# Editing a minibinder against UPF0102 protein BCF55_1764

The target is UPF0102 protein BCF55_1764, from Aquificaceae.

Target sequence: MRRGSEYEEIAARYLENLGYLILAKNYHCGSGEIDIVALEGKELVFVEVKGGRDTEFGHPAERFNAKKLTRMLSCVFRFMEERSLDMPFRIDLLVVLEGRIEHYKNLGYY

Starting binder: MKVFIFFKNKNGYFFALPLGKESKKVKKEAKKVQKKIKKASNLSALKLFLKFLKKNGDELFKR

In silico complex, binder last:
């Protein structure tokens, strides 16, 4: 049973249908990982995907502690540096629910 | 009392981190880093922000 990869596949298809170009899936850096890396126009989009029961508590984007942010941004930096990409970027959250997707753009803005 | 620091570069929004009670030292460093970030490229700004987070993480995570 591949629940994580199933949600990521659904999210990637959703983004492709919106016109995003998928650049990577399951990108790992030593300190963490990024589920999807995509391009929307001239902006890199680093996507965290959540699905199933882990989305049933409060608002998923309500809290983003500094430790998790540091790990994710380290992976973002690694991805961009390795590819000599120096361009605008953002972090999005896609919450995969039954029958729909909730797309939260610019995660970490408060 | 909580204080939020917004880091923005010239290309748009950067991430903001909620700060609770910070020391004067951390507050001075945050202001210096924010000024550098405003002038930096996206990659350089990210590097500066990460350095700040790693240096001050223990104080930021006191809760």
């Amino acid at each position: 049973m591949r629940r994580g990869s199933e949600y990521e596949e659904i999210a990637a298809r959703y983004l492709e249908n919106l016109g995003y170009l998928i650049l990577a899936k399951n990108y790992h850096c030593g300190s963490g990982e990024i589920d999807i890396v995509a391009l929307e126009g001239k902006e890199l989009v680093f996507v965290e995907v959540k699905g199933g029961r882990d989305t049933e508590f409060g608002h998923p984007a309500e809290r983003f502690n500094a430790k998790k942010l540091t790990r994710m941004l380290s992976c973002v930096f690694r991805f961009m540096e390795e590819r000599s990409l120096d361009m605008p970027f953002r972090i999005d959250l896609l919450v995969v629910l039954e029958g729909r997707i909730e797309h939260y753009k610019n995660l970490g803005y408060y | 009392m909580k204080v939020f620091i917004f880091f923005k570069n010239k290309n748009g929004y950067f991430f903001a981190l909620p700060l609770g009670k910070e020391s004067k030292k951390v507050k001075k460093e945050a202001k210096k880093v924010q000024k550098k970030i405003k002038k930096a490229s996206n990659l350089s700004a990210l590097k500066l922000f990460l350095k700040f987070l790693k240096k001050n993480g223990d104080e930021l995570f006191k809760r």

However plausible they seem, the structures and binding effects described here are computed predictions, not measurements.

(1) The first mutant carries L50F, in the binder's second helix, where the leucine lies against the target's helical residues T70, L73, S74 and F77. The calculation strongly disfavors it relative to the starting design, which remains the incumbent. The mutant cannot be placed reliably on the target, so its contacts are unknown. A site that fits leucine may lack room for a larger, rigid ring.

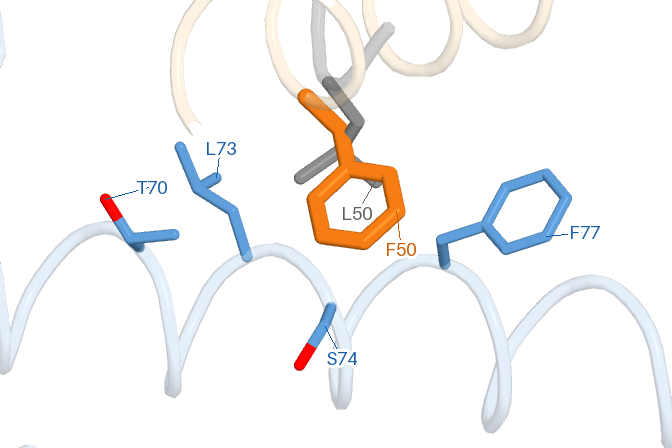
L50F beside target T70, L73, S74 and F77, with the old side chain gray, the new one orange and the target's residues blue. Here and below, any dashes link polar atoms that lie close in one sampled model; some don't hold up in repeat predictions, and the text doesn't count them.

(2) S41Y replaces a binder loop serine that hydrogen bonds to target D86. This mutant ranks lower than the incumbent, and its position on the target is uncertain. Tyrosine keeps a hydroxyl group but holds it much farther from the backbone, which probably makes the serine's close polar contact hard to reproduce.

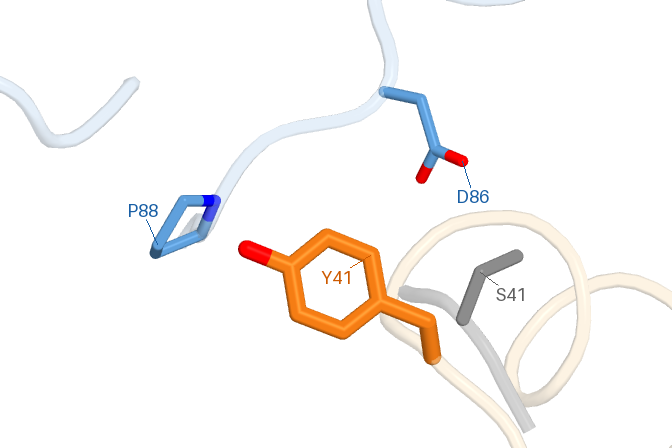
S41Y near target D86 and P88.

(3) L43A/F61M alters both ends of the binder's second helix. L43 touches target F77 and D86 and hydrogen bonds to the latter through its backbone, while F61 rests on target A66 and K67. The predicted effect is strongly negative, and no dependable model of the complex emerges. Alanine gives up most of leucine's nonpolar surface and methionine lacks the flat ring, so either edit, or both, could be responsible.

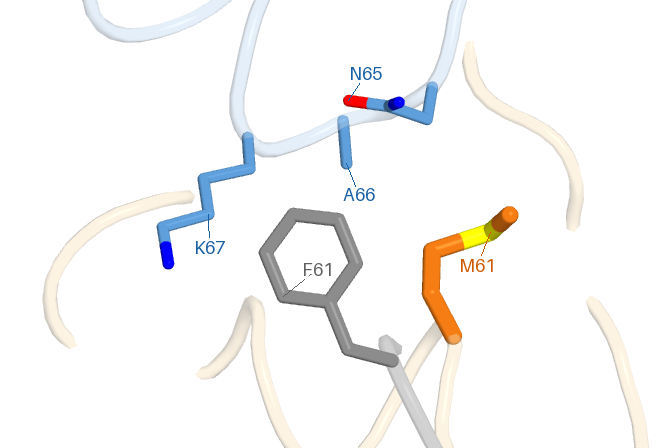
F61M near target N65, A66 and K67, with the mutant laid onto the earlier design's pose.

(4) L46I changes a leucine of the second helix that nestles among target L73, V76, F77 and F89. By the score, the mutant is inferior. Its placement is too uncertain to assign contacts. Isoleucine matches leucine in size but branches nearer the backbone and suits a helix somewhat less, so shape may matter here as well as hydrophobicity.

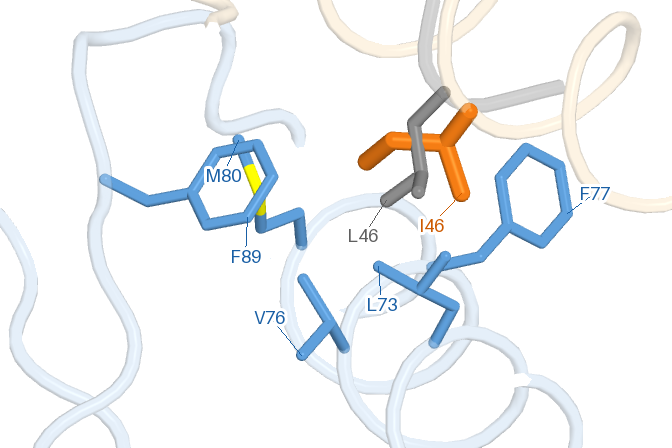
L46I among target L73, V76, F77, M80 and F89.

(5) F6I lies in the binder's first strand, where the phenylalanine has no consistent contact with the target. The calculation favors this mutant, and it becomes the incumbent. Isoleucine makes no lasting contact either. Elsewhere, binder N42 gains a hydrogen bond to the backbone of target M87, while binder A16 loses its backbone bond to target G108 and binder L53 leaves target T70. The contacts do not clearly explain the gain, which may come from packing within the binder.

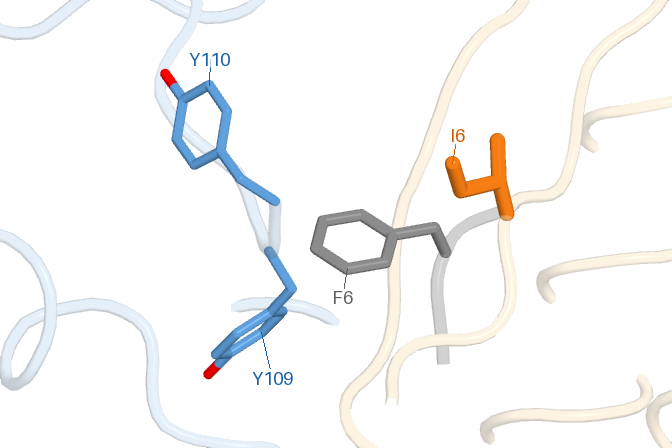
F6I with target Y109 and Y110.

(6) N42T edits the start of the second helix. The asparagine leans on target M87, hydrogen bonds to that residue's backbone, and uses its own backbone to bond to target D86. The mutant ranks below the new incumbent. Threonine keeps the backbone bond, bonds further to D86 and touches target F89, but it gives up M87. Binder L43 and L46 also lose some packing, and these losses may outweigh new contacts along the binder's second strand.

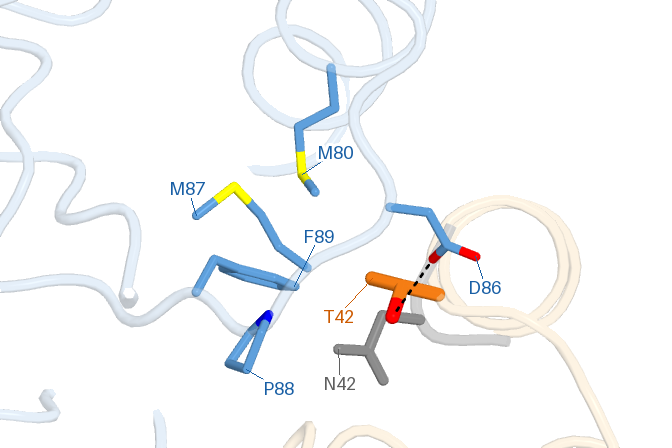
N42T with target M80, D86, M87, P88 and F89.

(7) K47R exchanges one basic residue for another in the second helix, where the lysine lies along target F77. The predicted effect is negative. Arginine touches the same ring without finding a new partner, and binder F14 gains contact with target Y109. These contacts offer no explanation for the decline.

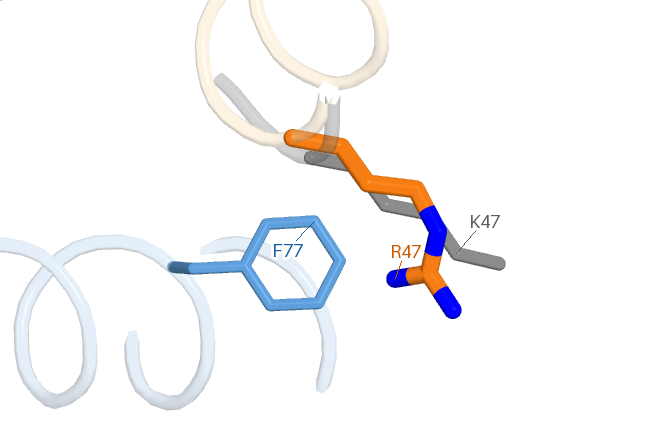
K47R beside target F77.

(8) N11K/K54E combines an edit to a binder loop residue that grazes target P88 with a charge reversal in the second helix, where K54 rests against target T70. The mutant is far inferior by the score. K11 still only brushes P88, E54 has no stable target contact, and binder L43 loses its packing against target D86. The lost T70 contact is a plausible cause, although the two edits are not tested separately.

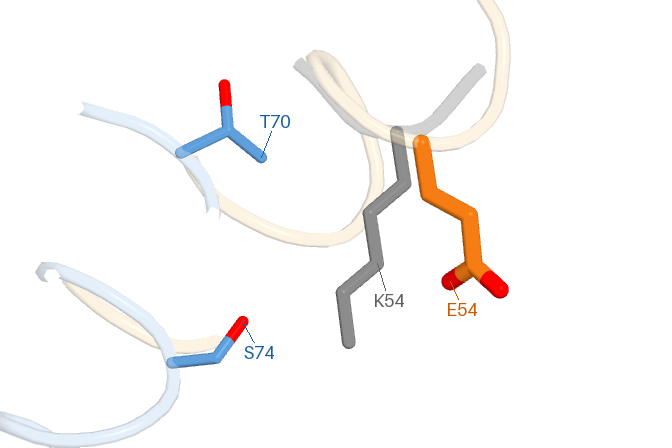
K54E near target T70 and S74.

(9) A16R puts a long, charged side chain in the binder's second strand, where alanine makes only glancing contact with target Y109. The mutant ranks far lower. Arginine does settle against Y109, but binder L43 loses contact with target M80. Accommodating the larger residue may shift the binder at the expense of packing elsewhere.

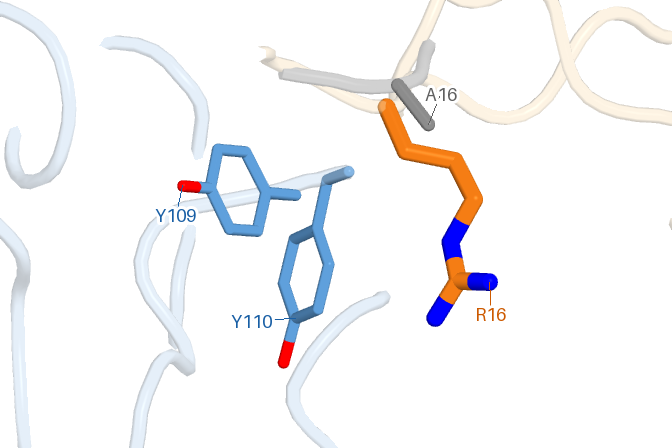
A16R beside target Y109 and Y110.

(10) Y13F removes the hydroxyl from a binder loop tyrosine that sits against target F89. The predicted effect is positive, and the incumbent now carries F6I/Y13F. Phenylalanine preserves the F89 contact, and nearby binder F15 gains contact with target I91. A wholly nonpolar ring probably suits this hydrophobic patch better, since burying a hydroxyl without a partner is costly.

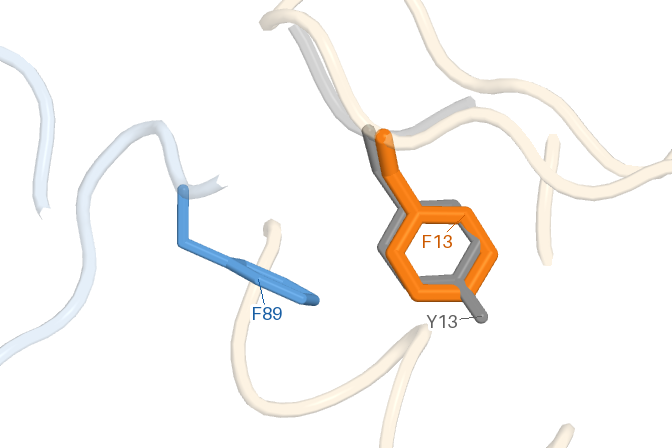
Y13F beside target F89.

(11) F49W/F61L enlarges one aromatic residue of the second helix and makes another aliphatic. In the incumbent, F49 touches target L73, and F61 touches target A66 and Y109. The pair is strongly disfavored by the calculation. W49 leaves L73 to lie against Y109 and hydrogen bond to it, while L61 meets target A66 and T70. Binder F15 also loses target F89 and I91. The new contacts seem a poor trade for the lost hydrophobic packing, though neither edit can be blamed alone.

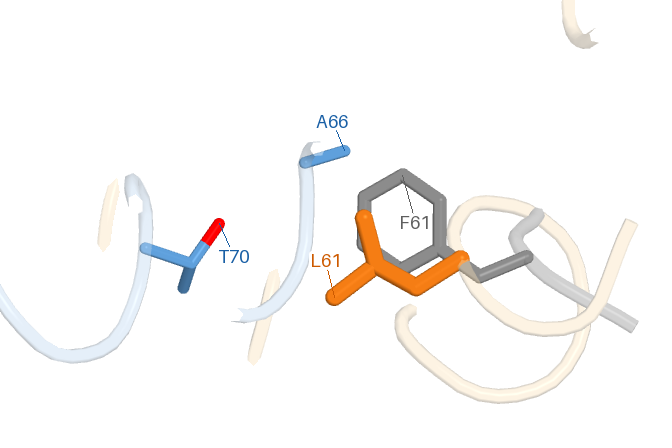
F61L near target A66 and T70, with the old binder laid onto the new pose.

(12) K47R/R63Q revisits the helix lysine that lies on target F77 and also changes the binder's last residue, which has no regular target partner. This mutant is superior by the score, so both edits join the incumbent. R47 keeps F77 and forms a salt bridge with target E81, while Q63 stays free of the target. Binder F4, F14 and F15 gain contacts with target Y109, G108 and Y110, respectively. The salt bridge may help, but K47R alone ranks lower in mutant 7, before Y13F, so the gain cannot be assigned to arginine by itself.

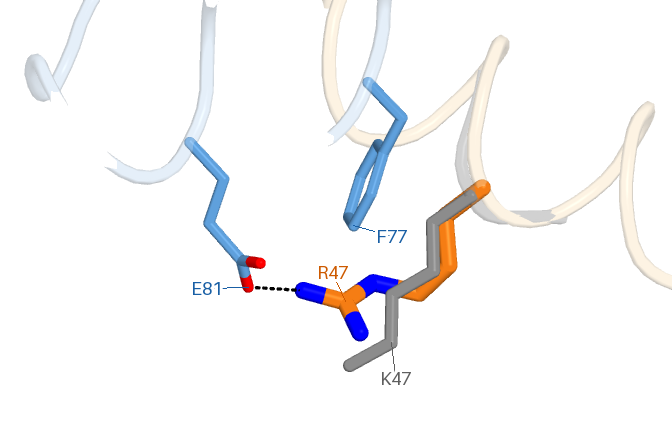
K47R with target F77 and E81.

(13) N11S/F14K changes the binder loop asparagine that skims target P88 and a phenylalanine of the second strand that covers target G108 and Y109. The calculation disfavors the combination. S11 remains peripheral, and K14 touches and hydrogen bonds to Y109 but loses G108. Although binder F15 picks up G108, binder F4 loses Y109, and target Y110 loses its packing with F15 and its backbone bond to binder A16. The disturbance centers on the strand, which suggests the lysine as the cause without proving it.

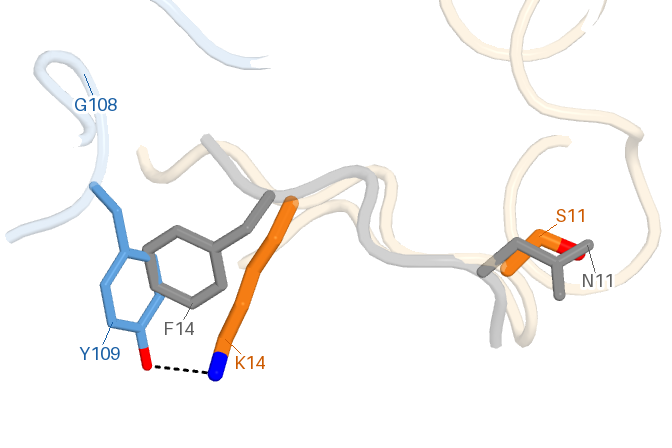
F14K and N11S, with target G108 and Y109.

(14) F14K alone now replaces the ring that covers target G108 and Y109. It too ranks lower than the incumbent, so this edit is enough to cause a decline. Lysine retains only Y109, binder F4 shifts from Y109 to target Y110, binder F15 trades Y110 for G108, and binder A16 loses its packing on Y109. A flexible, charged chain appears to support the target's terminal loop less well than a broad ring.

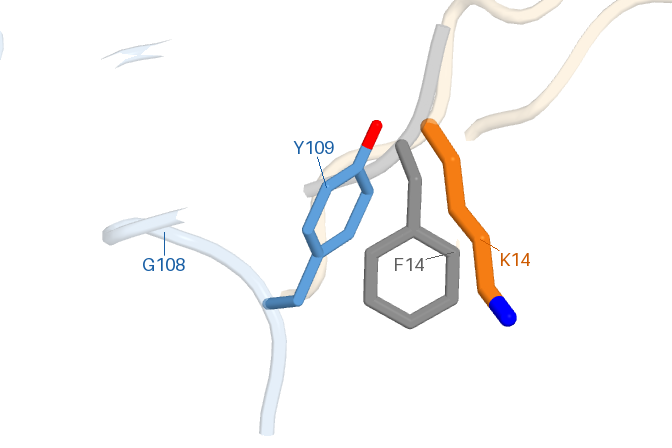
F14K beside target G108 and Y109.

(15) R47M substitutes an uncharged chain for the helix arginine that touches target F77 and pairs with target E81. The predicted effect is negative. Methionine keeps F77 but cannot form the salt bridge, and binder F4 and N42 lose target Y109 and F89, respectively. Arginine may suit this incumbent because it offers both a nonpolar stem and a charged tip, although the losses elsewhere could also contribute.

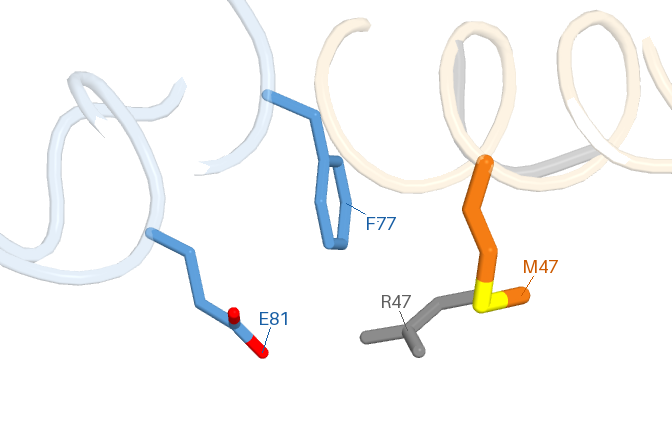
R47M with target F77 and E81.

(16) F14L puts a nonpolar, aliphatic residue in place of the strand phenylalanine over target G108 and Y109. The mutant proves inferior by the score. Like lysine, leucine holds Y109 and loses G108, while binder F4 again moves to target Y110 and binder F15 leaves it. Since charged and nonpolar replacements behave alike, the ring's size and flatness probably matter more than hydrophobicity alone.

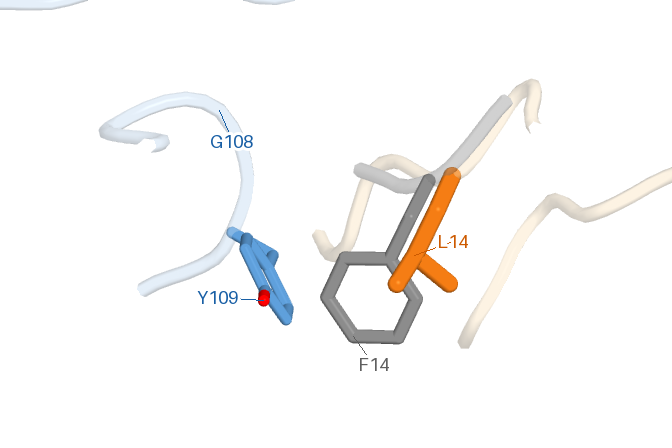
F14L beside target G108 and Y109.

(17) N9F introduces an aromatic ring at a binder loop position with no persistent target contact. The calculation disfavors it by a wide margin. F9 reaches target F89, and binder N11 and F13 gain contacts too, but binder F15 loses target F89, I91 and Y110. The new ring seems to compete for a patch that is already occupied, displacing a more useful residue.

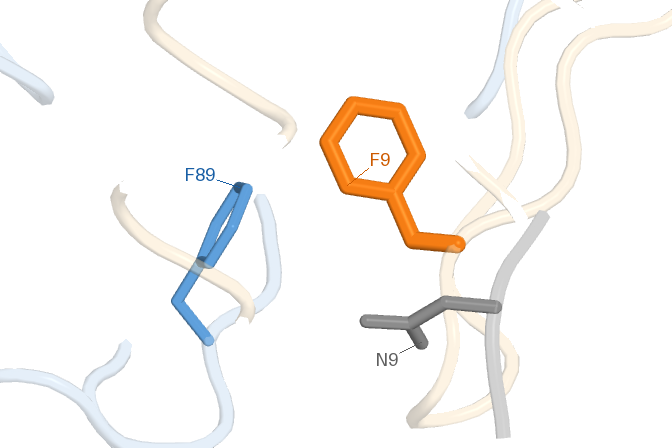
N9F beside target F89.

(18) N11S, by itself, shortens the binder loop residue at the fringe of target P88. The score is essentially unchanged, and the incumbent stays. Serine is as peripheral as asparagine, which probably explains the tolerance. The salt bridge between binder R47 and target E81 is absent from this model at no evident cost, a reason not to treat it as essential.

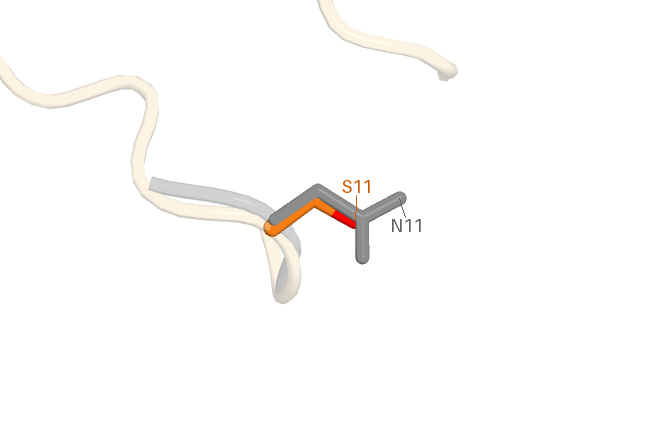
N11S, with no target residue close enough to be drawn.

The best design overall is mutant 12, which carries F6I/Y13F/K47R/R63Q. It ranks far higher than the starting design, and its interface is predicted with confidence.

Final binder: MKVFIIFKNKNGFFFALPLGKESKKVKKEAKKVQKKIKKASNLSALRLFLKFLKKNGDELFKQ

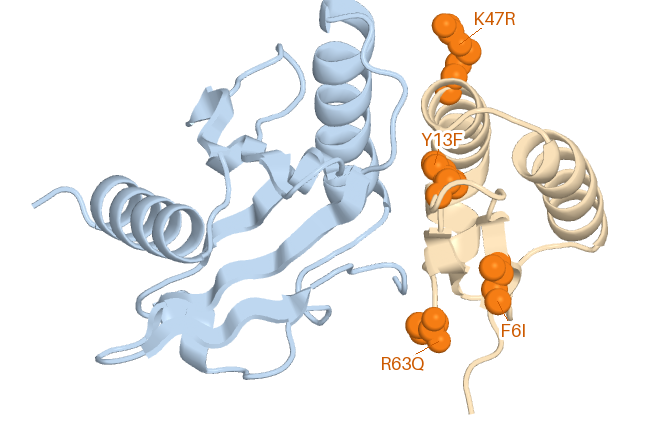
The whole final complex, with the target pale blue, the binder pale orange and the side chains that differ from the start as orange spheres.

The predictions favor a binder that covers the target's hydrophobic face around L73, F77 and F89 with closely fitted nonpolar side chains. On the binder's second helix, that means leucine at 46 and 50 and, on the weaker evidence of paired edits, L43, F49, K54 and F61. Small polar residues, binder S41 and N42, supply hydrogen bonds to the target loop at D86 and M87. In the final design, arginine at binder position 47 spans target F77 and E81 and is preferred to methionine, but its standing against lysine depends on the accompanying edits.

Beside the helix, the predictions favor phenylalanine at binder positions 13 and 14, with binder F15 left undisturbed against target F89 and I91. Alanine suits binder position 16, whose backbone bonds to target G108 and Y110, and isoleucine is preferred to phenylalanine at binder position 6 despite making no direct contact. The changes to avoid in the binder are extra bulk at 9, 16, 41 and 50, branching near the backbone at 42 and 46, and loss of the ring at 14.